Variants of a minibinder against a Bradyrhizobium DUF1330 protein

Our target is a DUF1330 domain-containing protein from Bradyrhizobium.

Here is its sequence: MIIFPFGFYVLDGKTPVYVGNDLEAQNTVRAWMEANPDQIRLGFDEVGPMQVLTVFQGSDHGASRSRMDQAPLLFETTISGAPDDLEARRRYNDYDAALGGHAELVGLANSRLS

And here is the starting binder: MKEFIKSLSPEGKEIFKNILEIIISILSWIWEFLMFLKLSTSSSKKSKKIEEALKEVKRMGKFAQDNFDEVIKLQ

A model of the two together, with the target as the first chain:
């Protein structure tokens, strides 16, 4: 039986729900992600040449065997197409925190246009 | 592919099983990368190419999973 070094999750509203760490869990989460693309993309904004994207990740790639007691960082905001000092990747363990981070990066991107 | 697996020694079956586990894990990473790449593109042409790649990764993943299941069955 294949066991992944990370876990698989779906969203119930704003709450990540652990499904498992095996192939059955992977298949379950994949099917859910394919059926619910609007739930995966929390936000997407284009600011000139820059793009700010916030997503729910179906797997906890940040999981580590040495960090077993930490809440999974399943929400990620990225800004791309920006100067190097603004290119960023921020992770959150909370849906609303991720939305706040998204809005903050959009504000930063807008300030760099002006 | 069943006959190839049957021909393997117990040690050969274990090695093949480990290779399949690695392949399946790599394909899991590639699938998620492609999924997020699709969510970050506004080009319908790029989106269609990414969808084709997602389909191929799923096909390769299923093939690797079927072989893994066969190795387990024959152990």

Every statement about binding comes from a prediction of the interface, so structures and outcomes alike are computed rather than measured.

We begin with the binder mutation I72Y, which is expected to leave affinity about the same. Ile72, on helix 3, only grazes the target's Met1, and tyrosine does no more. We keep the starting design.

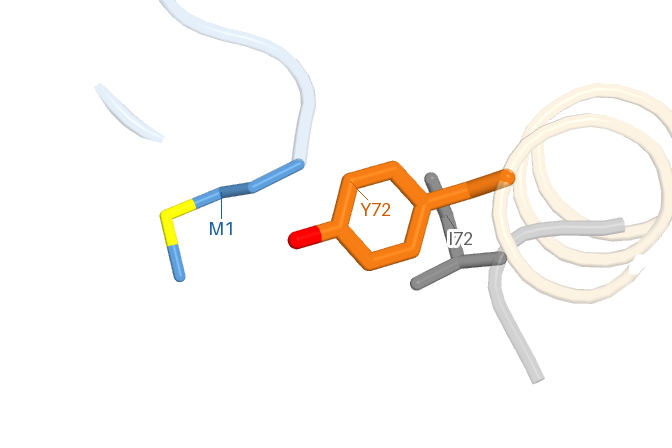
I72Y is shown beside target Met1, with the old side chain in gray, the new one in orange and the target in blue. Each close-up shows one of several predicted models, with close polar atoms joined by dashes; some don't hold up in repeat predictions, and the text doesn't count them.

Next, the variant with E21F and L39F is predicted to bind far more weakly. Both sit on helix 2, where Glu21 brushes the target's Met1 and Ile2, and Leu39 rests against its Ile40 and Arg41. The variant cannot be placed reliably on the target, and we can't separate the two effects.

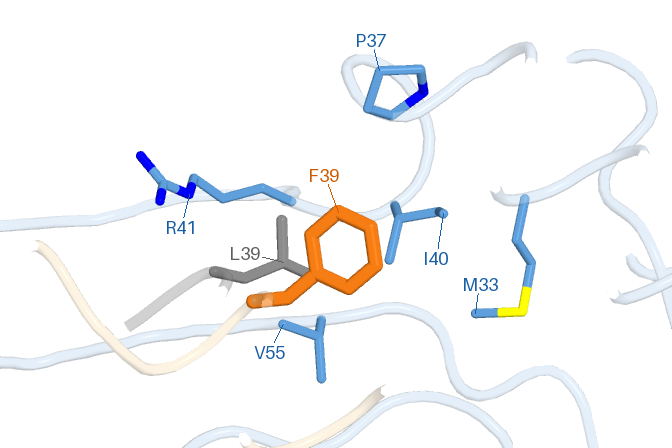
L39F is shown with target Met33, Pro37, Ile40, Arg41 and Val55.

Pairing W31E with M35V is expected to reduce affinity sharply. On helix 2, Trp31 lies across the target's Arg30, Met33 and Glu34, and the binder's Met35 also meets that Met33. The new contacts are uncertain, but both replacements are smaller and probably cover less of that target helix.

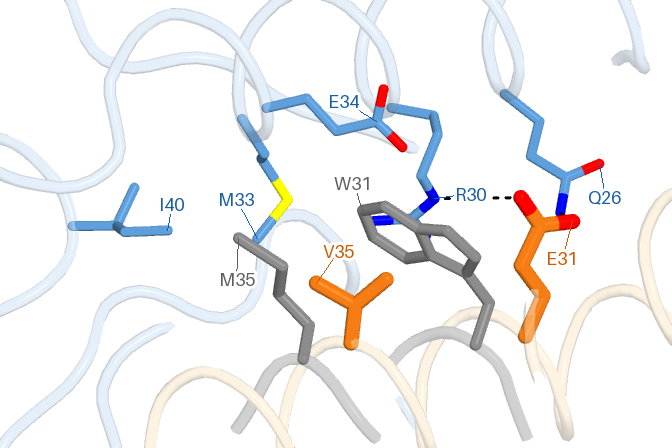
W31E and M35V appear with target Arg30, Met33 and Glu34.

With F36M and F68I, the design is predicted to bind more weakly. Phe36 on helix 2 contacts the target's Met33, Val55 and Gln57, while Phe68 on helix 3 leans on its Met1 and Ile2. Two rings go at once and no dependable structure emerges, so either mutation could be responsible.

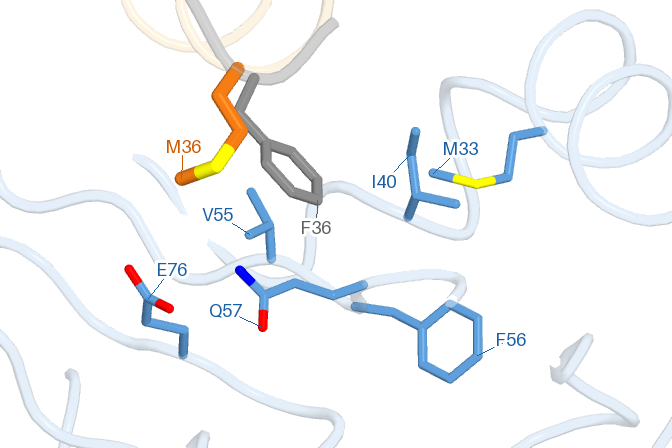
F36M is drawn among target Met33, Ile40, Val55 and Gln57.

What about F36W alone? It is expected to reduce affinity. Tryptophan is still aromatic, but may be too bulky for the space by the target's Met33, Val55 and Gln57. That is an inference, since its placement is unresolved.

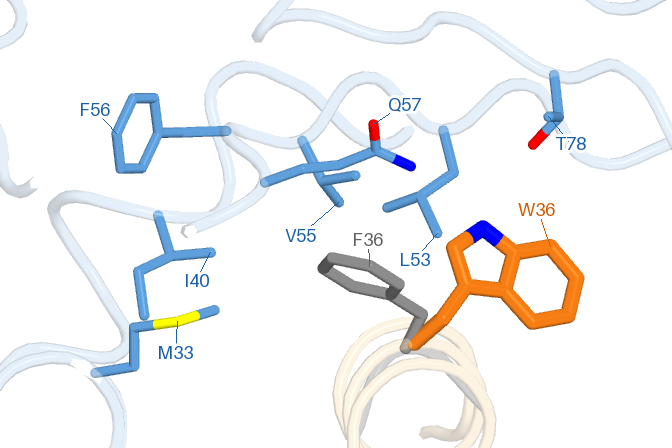
F36W appears with target Met33, Leu53, Val55 and Gln57.

The L39W variant is predicted to bind much more weakly. Leucine offers a compact, greasy surface to the target's Ile40 and Arg41, and a broad double ring may not fit there. We have no trustworthy model of the new contacts.

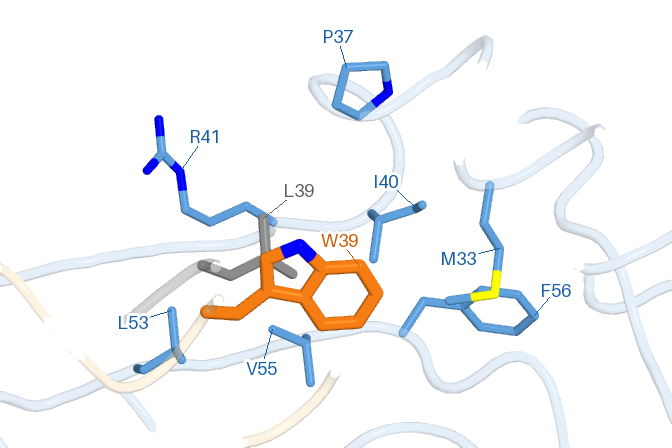
L39W is shown with target Pro37, Ile40, Arg41 and Val55.

Combining E32T with F36M is expected to reduce affinity. Glu32, on helix 2, hydrogen bonds to the side chain and backbone of the target's Ser59, which threonine may not reach. But the binder's Phe36 ring goes too, and with the binding geometry uncertain, we can't assign the loss.

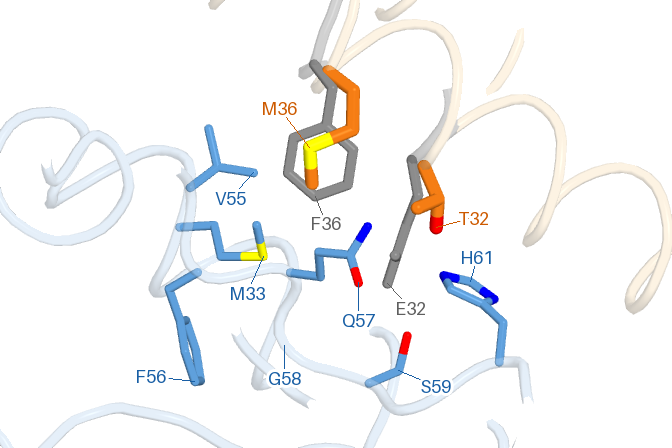
E32T and F36M are drawn with target Met33, Val55, Gln57 and Ser59.

For L39H, the prediction is much weaker binding. The complex is poorly defined, but a flat, polar histidine is plausibly a bad substitute for leucine's hydrocarbon against the target's Ile40 and Arg41.

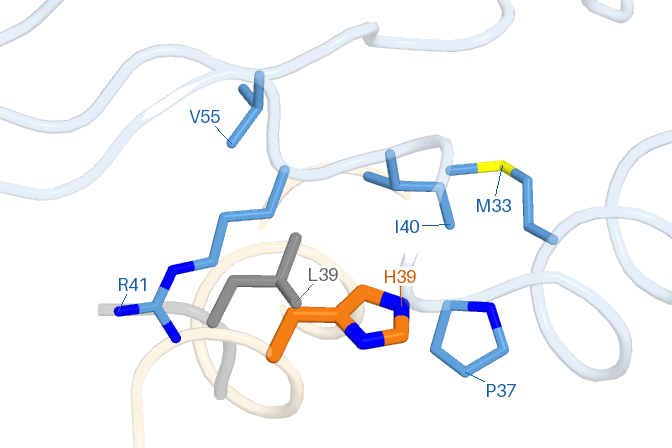
L39H appears alongside target Pro37, Ile40 and Arg41.

Now take L39E, which is expected to reduce affinity greatly. You might imagine glutamate pairing with the target's Arg41, but no reliable structure supports that. More likely, a charge is costly where leucine lay against the target's Ile40.

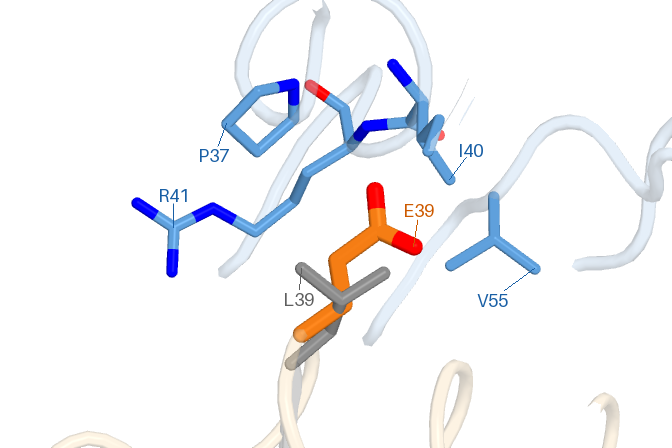
L39E, laid onto the earlier design's pose, is shown with target Pro37, Ile40, Arg41 and Val55.

Over on helix 3, the Q65N variant is predicted to bind more weakly. Gln65 rests on the target's Leu23. Asparagine keeps the amide but is one carbon shorter, so it may fall short, though the model is too uncertain to say.

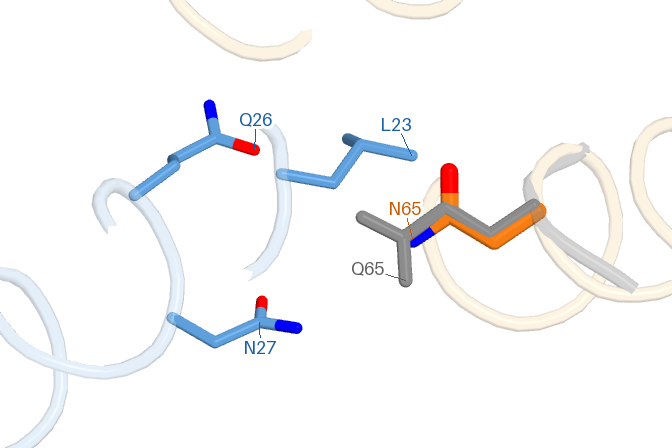
Q65N, overlaid on the earlier design's pose, appears with target Leu23, Gln26 and Asn27.

Back on helix 2, F36A is expected to reduce affinity. We can't tell how this variant sits, but trimming the ring away to leave a methyl group probably opens a gap beside the target's Met33, Val55 and Gln57. With both larger and smaller side chains disfavored, phenylalanine seems well sized for that space.

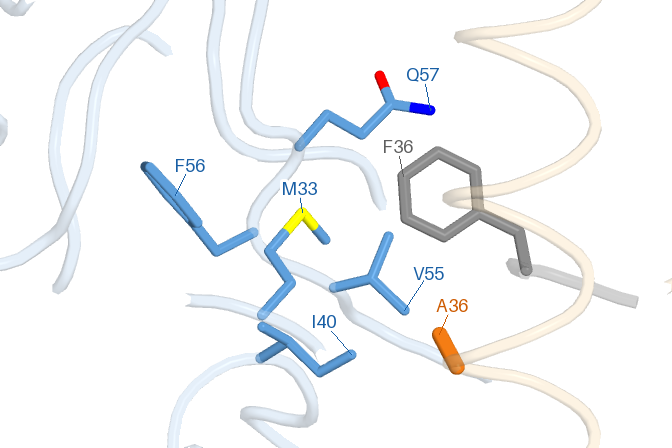
F36A is drawn with target Met33, Ile40, Val55 and Gln57.

Together, L27H and K58H are expected to reduce affinity drastically. Leu27 on helix 2 only skims the target's Arg30, whereas Lys58 on helix 3 forms a salt bridge with its Glu34. A shorter, mostly neutral histidine would probably lose that bridge, but neither mutation is isolated and the new arrangement is unclear. The starting design is still the best design so far.

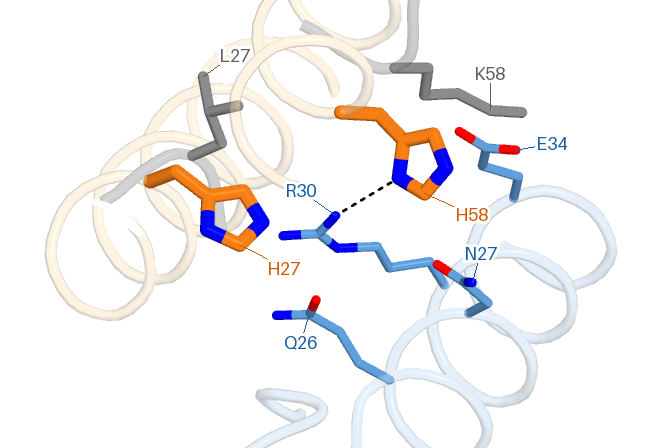
L27H and K58H appear with target Gln26, Asn27, Arg30 and Glu34.

The F68K variant is predicted to bind far more tightly. Phe68 lay against the target's Met1 and Ile2, while lysine merely grazes its Leu23, so the new side chain's own contacts don't explain the gain. Look instead at the binder's helix 2. Glu21 gains a hydrogen bond to the backbone of the target's Met1 and a contact with its Leu23, and the binder's Ser25 takes over from Ser28 in hydrogen bonding to the target's Gln26. Meanwhile, the binder's Ile24 comes away from the target's Ile2 and Phe4. Perhaps exchanging the ring for a flexible, water-loving side chain lets this end of the interface settle differently. We carry F68K forward.

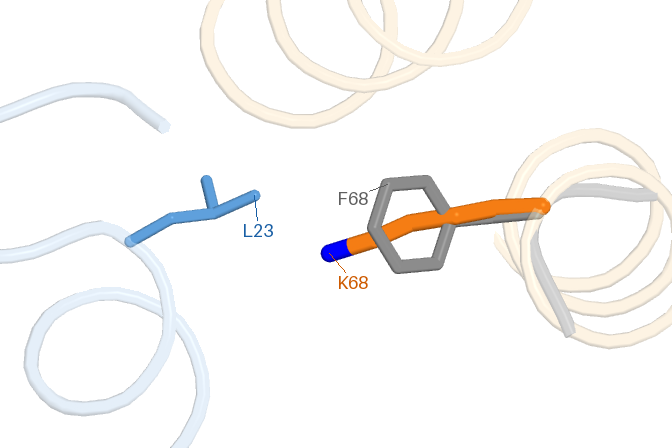
F68K is shown near target Leu23, with the old binder laid onto the new pose.

On that background, F36K is expected to reduce affinity. Lysine does find a salt bridge with the target's Glu76, but it gives up the ring's contacts with target Met33, Val55 and Gln57. The binder's Trp29 also loses touch with the target's Phe8. One charge pair apparently can't repay that much lost packing, so Phe36 stays.

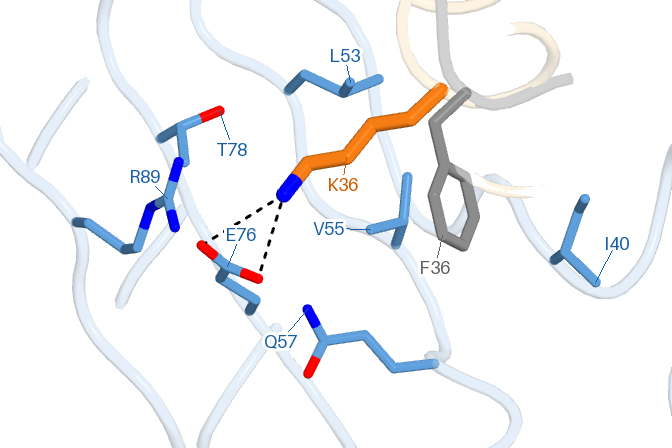
F36K appears among target Ile40, Val55, Gln57 and Glu76.

What about S28N, on helix 2? It is expected to enhance affinity. In the best design so far, Ser28 simply rests against the target's Gln26. Asparagine keeps that contact, adds one with the target's Arg30, and hydrogen bonds to its Asn27 and Arg30. An amide reaches farther than serine's hydroxyl and offers separate donor and acceptor groups, which seems to suit this polar stretch of the target helix. S28N joins F68K in the best design so far.

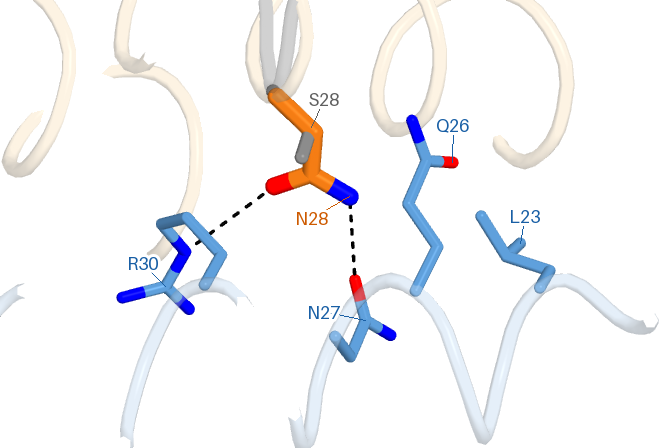
S28N is drawn with target Leu23, Gln26, Asn27 and Arg30.

With L39T, the design is predicted to bind much more weakly. Thr39 makes a hydrogen bond through its backbone to the target's Arg41, but leucine's close fit against target Ile40 and Arg41 is gone. New contacts from the binder's Met35 to the target's Pro37, and from the binder's Phe36 to the target's Ile40, don't make up for it. Threonine is probably too short and too polar to fill the site, and we keep leucine.

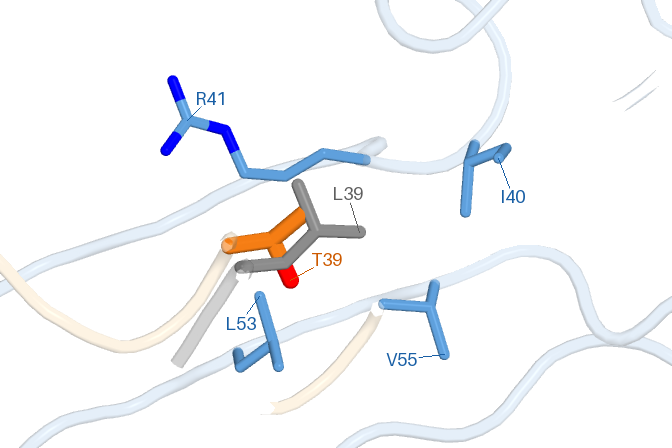
L39T is shown with target Ile40, Arg41, Leu53 and Val55.

Reversing a charge with E21K is expected to reduce affinity sharply. In the best design so far, Glu21 hydrogen bonds to the backbone of the target's Met1 and Ile2, and lies against both of them and its Leu23. Lysine still touches that Ile2 and Leu23, but loses Met1 and both hydrogen bonds. A carboxylate can accept hydrogen bonds from backbone NH groups, which a charged lysine cannot, and lysine may also be repelled by the target's amino terminus. Glu21 stays.

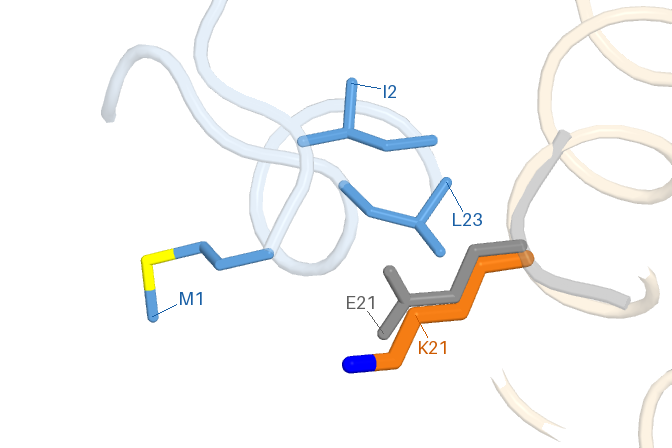
E21K appears beside target Met1, Ile2 and Leu23.

Next comes the N28H variant, which is predicted to bind more weakly. Like asparagine, histidine touches the target's Gln26 and Arg30 and hydrogen bonds to the latter, but it misses the bond to the target's Asn27. The binder's Ser25 also loses both its hydrogen bonds to the target's Gln26, although Trp31 gains one to the target's Glu34. The bulkier ring seems to disturb a network that asparagine fits, so we keep Asn28.

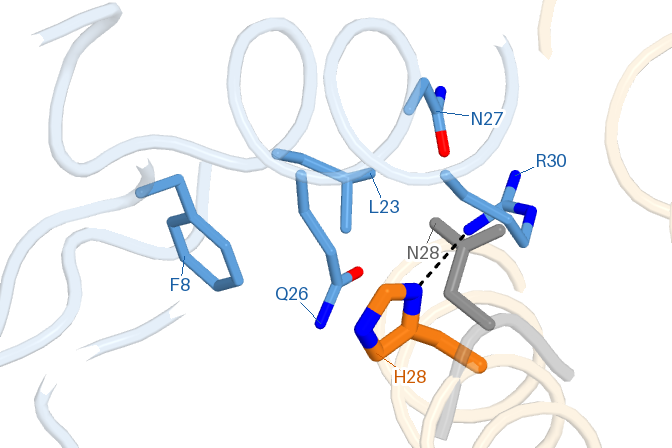
N28H is drawn with target Gln26, Asn27 and Arg30.

Pairing E32F with S40G, both on helix 2, is expected to enhance affinity. In the best design so far, Glu32 no longer bonds to the target's Ser59 and just rests on its Met33. Phenylalanine spreads across the target's Gln26, Val29, Arg30 and Met33. The binder's Ser40 only skims the target's Phe44 and Leu53, and glycine is just as lightly engaged with those two and its Gln51. The ring's broader contact is the more plausible explanation, but the mutations arrive together, so neither can take the credit alone. We keep both.

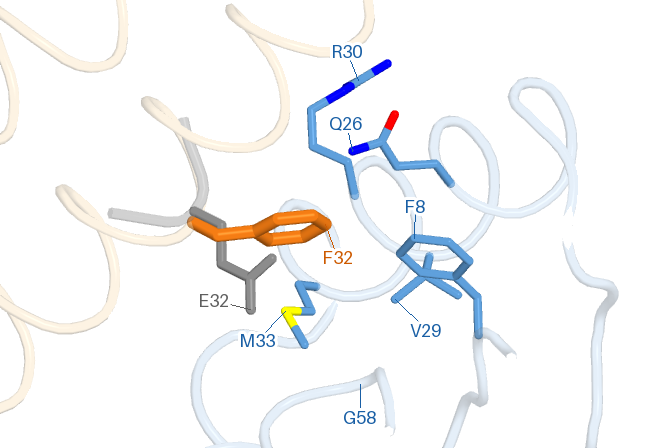
E32F is shown with target Gln26, Val29, Arg30 and Met33.

That gives us the best design overall. It carries S28N, E32F, S40G and F68K, its interface is modelled with confidence, and it is predicted to bind far more tightly than the starting binder.

Here is its sequence: MKEFIKSLSPEGKEIFKNILEIIISILNWIWFFLMFLKLGTSSSKKSKKIEEALKEVKRMGKFAQDNKDEVIKLQ

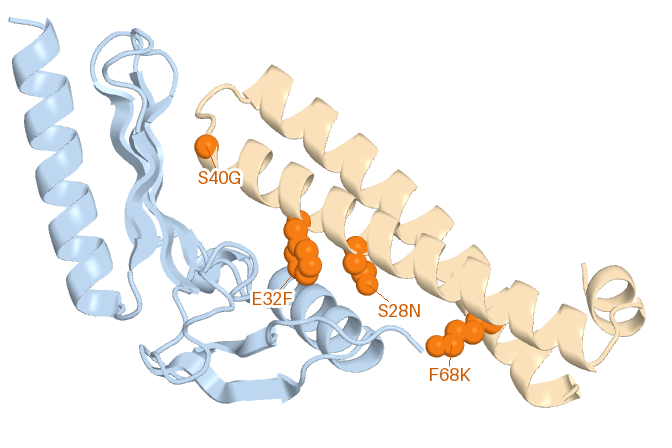
The whole final complex is shown with the target in pale blue, the binder in pale orange and the side chains that differ from the start as orange spheres.

So what does this target want from a binder? The predictions favor an interface carried mostly by helix 2, with a polar stretch followed by a hydrophobic one. In the polar stretch, they favor glutamate at 21 to bond with the backbone at the target's amino terminus, and asparagine at 28 to bond with its Gln26, Asn27 and Arg30, supported by the binder's Ser25. In the hydrophobic stretch, they favor phenylalanine at 36, against the target's Met33, Ile40, Val55 and Gln57, and especially leucine at 39, against its Ile40 and Arg41. The binder's Trp31 and Phe32 cover the target helix around Arg30 and Met33, and its Trp29 meets the target's Phe6, Phe8 and His61, though none of those three binder positions is varied alone. On helix 3, lysine is strongly preferred to phenylalanine at 68, glutamine is preferred to asparagine at 65, and Lys58 keeps its salt bridge to the target's Glu34.

As for what to avoid, the predictions disfavor rings, charges or short polar side chains at 39, an oversized, tiny or charged side chain at 36, lysine at 21 and histidine at 28. They also suggest judging a mutation by the whole interface, because a new salt bridge can accompany a net loss, and a side chain that hardly meets the target can accompany a large gain.